An exposed strand edge offers backbone groups that need hydrogen-bond partners, while the nonpolar side chains beside it need cover from water. A binder at this site on a DUF600 domain-containing protein from Gammaproteobacteria had both kinds of chemistry to satisfy. The design here was a 79-residue minibinder. All structures and effects on binding came from computational predictions of the complex, with nothing measured.

Target sequence: MNIKDETLIEIAGLFLRCKKVEENPWTEFVFVFEFGEGHISNSGFLYNGEKVRPATASIEDEQLLLDNTLEQLREDIYEQCGDKFNQLLFQMENETKRFKIDFEFDDPKRWAITPSNMFEMREKLRPKFD

Starting binder: NKEYEEASKKLNIEGWIEDLSPEERKEYIEVLIKAVKLLSKGKSLSELDEKDKKVVDKYFGGLEAFEMAYESKSYTPLN

In the starting model, binder residues S72, S74, T76 and L78 made backbone hydrogen bonds with target G44, N42, I40 and G38, respectively. The binder's fourth helix lay against target P54, P115, M118 and F119, and a loop after its first helix also reached P115. Each step edited the best design so far, called the parent.

The first step combined A65S and K73N. Binder A65, in the fourth helix, had rested against target M118 and F119, while K73, in the strand, had formed a salt bridge with target E34. Predicted binding was stronger, and this variant became the parent. S65 hydrogen-bonded to the backbone of target P115, and N73 to that of I113. These bonds from short polar side chains may have outweighed the lost salt bridge, though this step alone could not separate the edits.

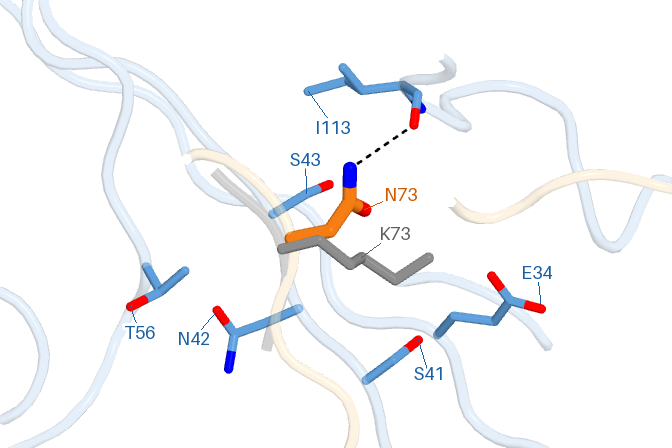
K73N near target E34, N42 and I113, with the old side chain gray, the new one orange and target residues blue. Here and below, any dashes link polar atoms that lie close in one sampled model; some don't hold up in repeat predictions, and the text doesn't count them.

Next came I13W, at a binder loop position where isoleucine touched target P115. The edit was expected to hurt greatly. The binder could no longer be placed reliably on the target, perhaps because the loop had no room for an indole ring.

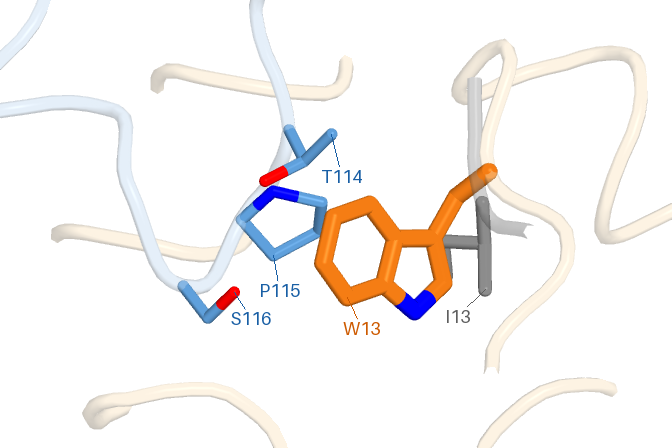
I13W laid onto the parent's pose, beside target T114, P115 and S116.

I13M replaced the same isoleucine, next to target P115, with a flexible, unbranched chain. Predicted binding was weaker. Methionine reached both T114 and P115, while binder N12 traded its hydrogen bond to target K109 for one to the I113 backbone. Isoleucine's compact, branched shape may have supported the loop better than either longer replacement, and it stayed.

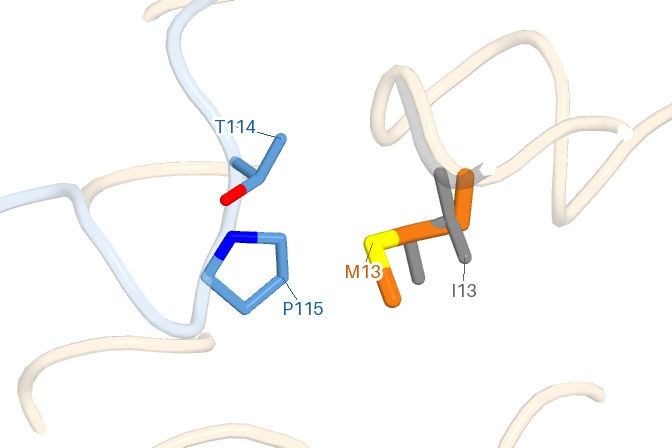
I13M with target T114 and P115.

In the fourth helix, binder F66 also leaned on target P115, and F66Y added a hydroxyl to its ring. This was predicted to diminish binding sharply. No dependable model of the complex emerged. One possible cause was that the hydroxyl landed in tight, nonpolar surroundings without a hydrogen-bond partner.

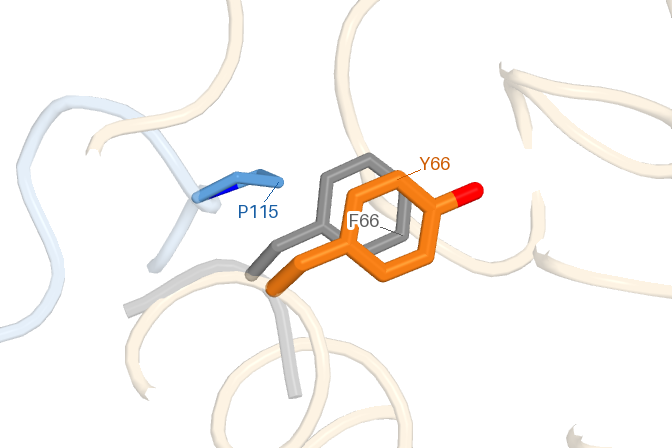
F66Y next to target P115.

F66W exchanged that same ring against target P115 for a fused double ring. Predicted binding was far weaker, and the binder's position was again uncertain. Together with the tyrosine result, this suggested a space that fitted phenylalanine closely and tolerated little extra size or polarity. The parent kept F66.

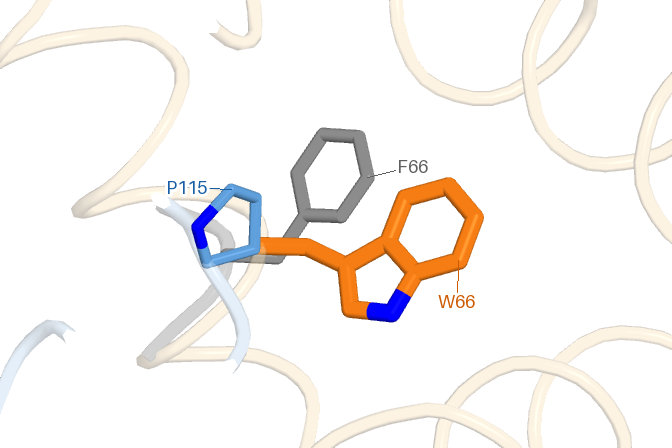
F66W superimposed on the parent's pose, with target P115.

The next step, P77T, changed a binder strand residue that only grazed target G38 and H39. Expected affinity was essentially unchanged, so proline remained. Threonine made equally faint contact with the same pair, suggesting that this side chain contributed little to the interface.

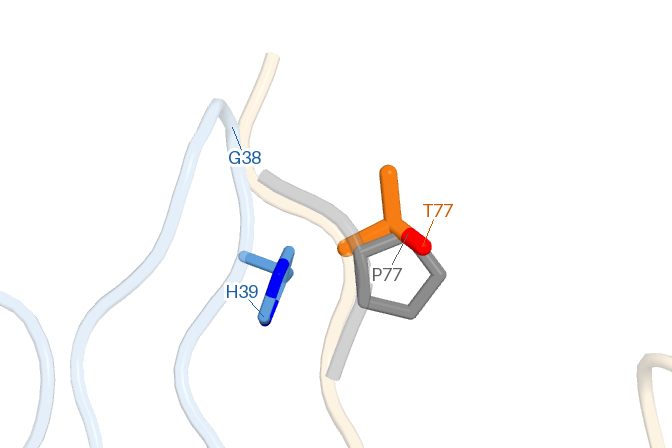
P77T alongside target G38 and H39.

N12I and I13G were then made together in the binder's loop, where N12 had hydrogen-bonded to target K109 and I13 had contacted P115. The pair was expected to reduce affinity severely and was dropped. There was no trustworthy bound arrangement to inspect. Losing a polar group, losing a nonpolar contact or adding glycine's flexibility could each have contributed, and neither edit could be singled out.

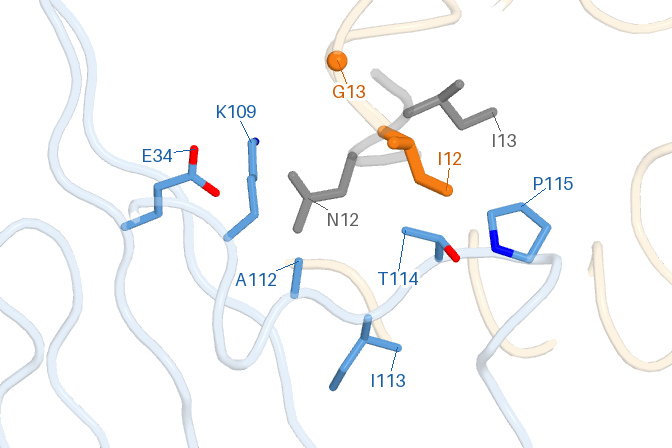
N12I and I13G laid onto the parent's pose, near target E34, K109, A112 and P115.

Binder Y75 lay across H39 and S41 on the target's strand, and Y75L swapped its ring for a branched aliphatic group. Predicted binding fell steeply, with no well-defined complex. Hydrophobicity alone seemed insufficient here, possibly because a flat ring covered the histidine and the strand surface in a way leucine could not.

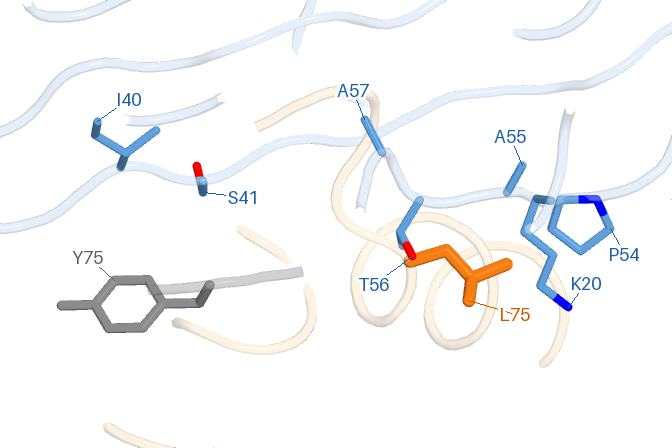
Y75L overlaid on the parent's pose, with target I40, S41 and T56.

S72A removed a hydroxyl at the end of the binder's fourth helix. The serine had bonded to the backbone of target G44 through both its own backbone and its side chain. The edit was predicted to boost binding and was carried forward. A72 kept the backbone-to-backbone bond and gained contact with target P54. A methyl group beside proline's nonpolar ring may have been worth more than a hydroxyl that had to shed water to make its bond.

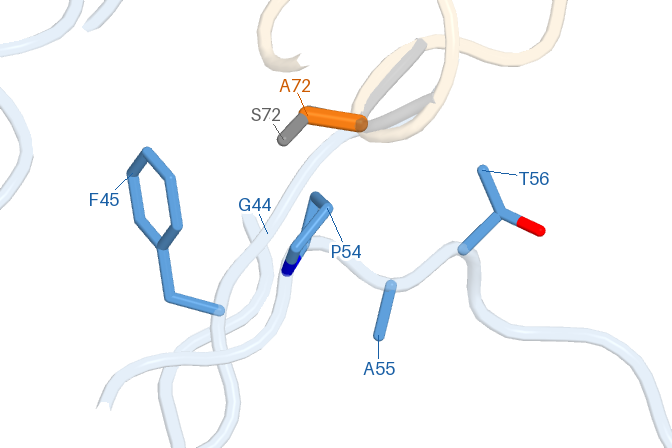
S72A among target G44, F45 and P54.

On this new parent, S65A restored the starting alanine. Binder S65 had been touching target M118 and F119 and hydrogen-bonding to the P115 backbone. Predicted binding stayed about level, and the parent retained serine. Alanine preserved both nonpolar contacts without the hydrogen bond, which therefore looked dispensable. That pointed to K73N as the likelier source of the first step's gain, although position 72 had changed in between.

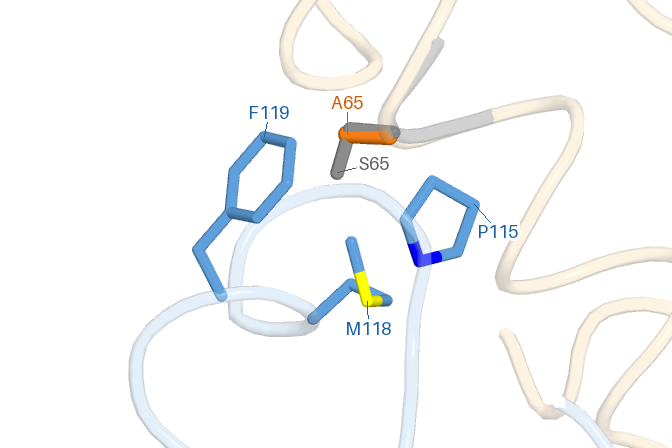
S65A with target P115, M118 and F119.

Y75G removed the binder side chain that, in this parent, rested on target H39. It was expected to hurt badly, and the prediction settled on no reliable placement. Glycine offered nothing to cover the histidine and generally favors strands poorly. As with leucine, the missing aromatic ring was a plausible cause.

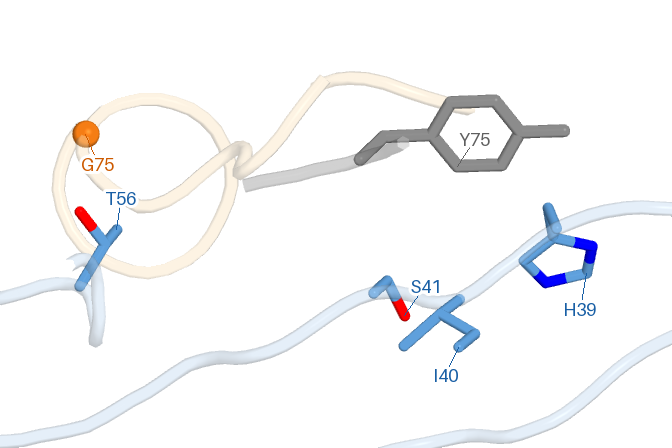
Y75G laid onto the parent's pose, near target H39, I40 and S41.

Another step paired E64Q with T76S. Binder E64 had contacted target F119 from the helix, and T76 had made a backbone hydrogen bond with target I40. Together the edits were predicted to diminish binding greatly, and neither was kept. The binding mode became uncertain, so contacts could not explain the loss. Serine's weaker preference for strands or the removal of a negative charge might have mattered, but the two were never tested apart.

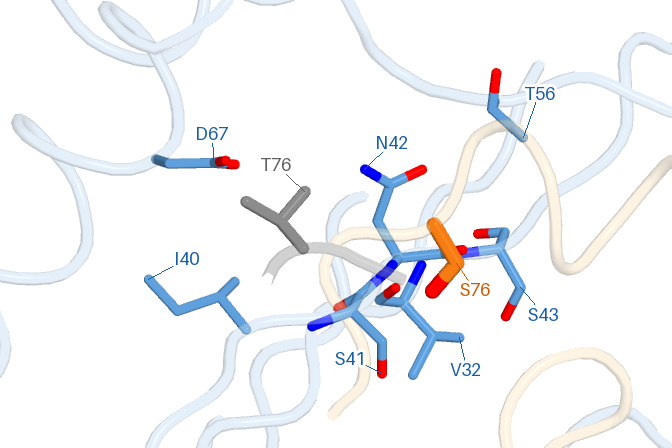
T76S superimposed on the parent's pose, with target I40, S41 and N42.

A69L enlarged a residue in the binder's fourth helix whose methyl group sat against target P115 and M118. Predicted binding was much weaker, and no convincing docked arrangement remained. The helix probably approached the target too closely here to accommodate leucine.

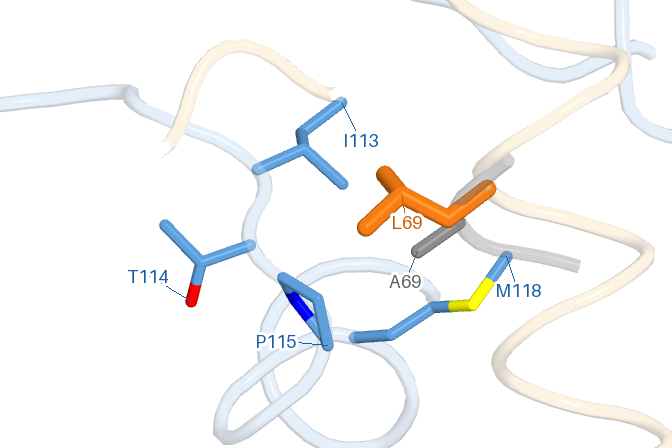
A69L facing target I113, T114, P115 and M118.

W16E put a charged side chain in place of a binder loop tryptophan that had no consistent contact with the target. The edit was expected to enhance affinity, and it joined the parent. E16 made no lasting contact either, but its neighbors shifted. Binder N12 gained contact with target A112 and a hydrogen bond to the I113 backbone, binder I13 moved from P115 to T114, and binder E14 lost contact with K109. The effect was presumably indirect, perhaps because glutamate let the loop settle differently, though the contacts did not establish a cause.

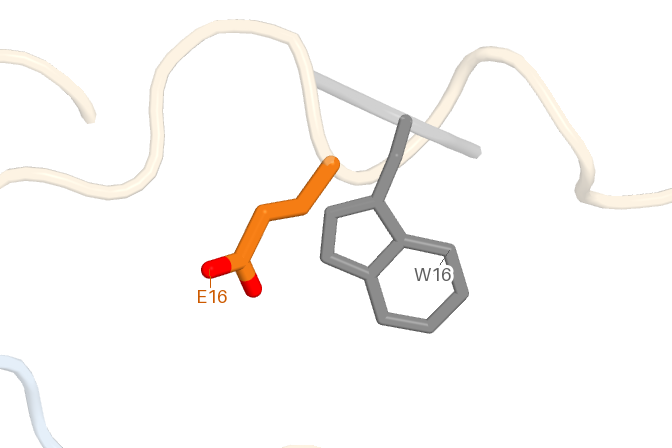
W16E, with no target residue close enough to be drawn.

A69F placed an aromatic ring where the binder's alanine met target P115 and M118. Expected affinity dropped a long way. F69 touched target S43, I113, T114, P115 and M118, and binder A72 gained contacts with A55 and T56. Elsewhere, however, binder N12 lost target A112, F60 lost P115 and E64 lost F119. As leucine had suggested, bulk here probably disturbed the seating of the helix, and a longer list of local contacts did not compensate.

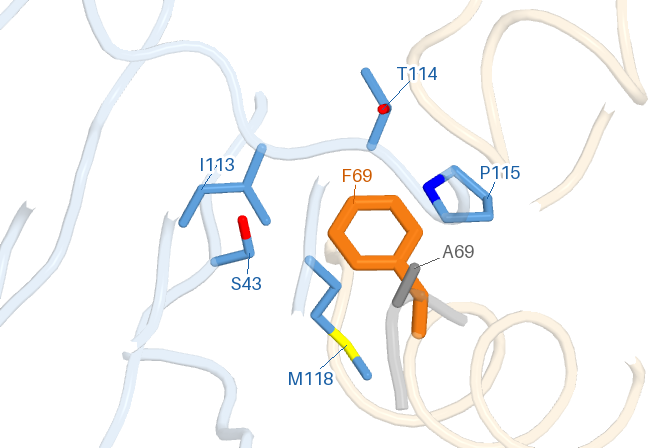
A69F among target S43, I113, T114, P115 and M118.

Y75W offered a larger aromatic group where the binder's tyrosine covered target H39 and S41. It made no appreciable difference to predicted binding, so tyrosine stayed. Tryptophan kept the H39 contact without S41, while binder N12 exchanged its contacts with target A112 and I113 for a hydrogen bond to E34. Set beside leucine and glycine, this suggested that the useful feature was an aromatic face against H39.

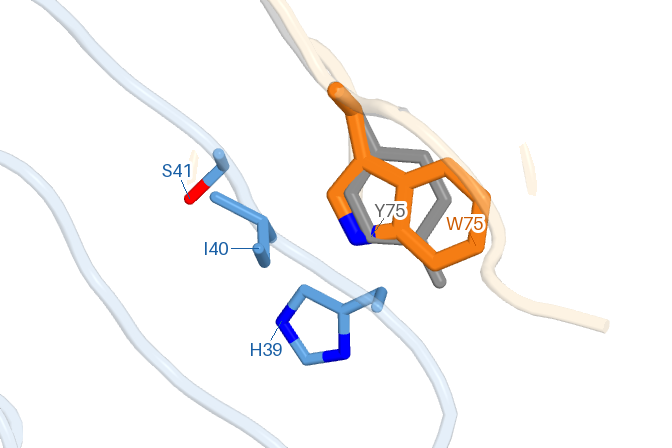
Y75W beside target H39, I40 and S41.

The best design overall carried W16E, A65S, S72A and K73N. Its interface was modelled with confidence, and its predicted binding was far stronger than that of the start.

Final binder: NKEYEEASKKLNIEGEIEDLSPEERKEYIEVLIKAVKLLSKGKSLSELDEKDKKVVDKYFGGLESFEMAYEANSYTPLN

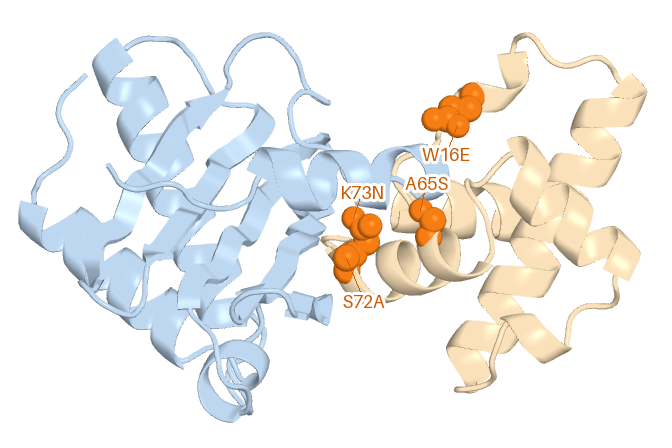
The whole final complex, with the target pale blue, the binder pale orange and side chains that differ from the start as orange spheres.

For this target, the predictions favored a binder whose backbone at positions 72, 74, 76 and 78 paired with the target's edge from G44 to G38. Along that stretch they preferred alanine at 72 beside target P54, tyrosine or tryptophan at 75 against H39, and probably asparagine at 73, bonded to the I113 backbone. Around target P115 and M118 they favored a close nonpolar fit, with a small alanine at binder position 69 and phenylalanine at 66. In the nearby binder loop, isoleucine did best at 13, and glutamate outperformed tryptophan at 16.

Binder position 65 accepted serine or alanine, and 77 accepted proline or threonine. The predictions argued against extra bulk at 13, 66 or 69, against losing the ring at 75, and against the paired edits N12I with I13G and E64Q with T76S.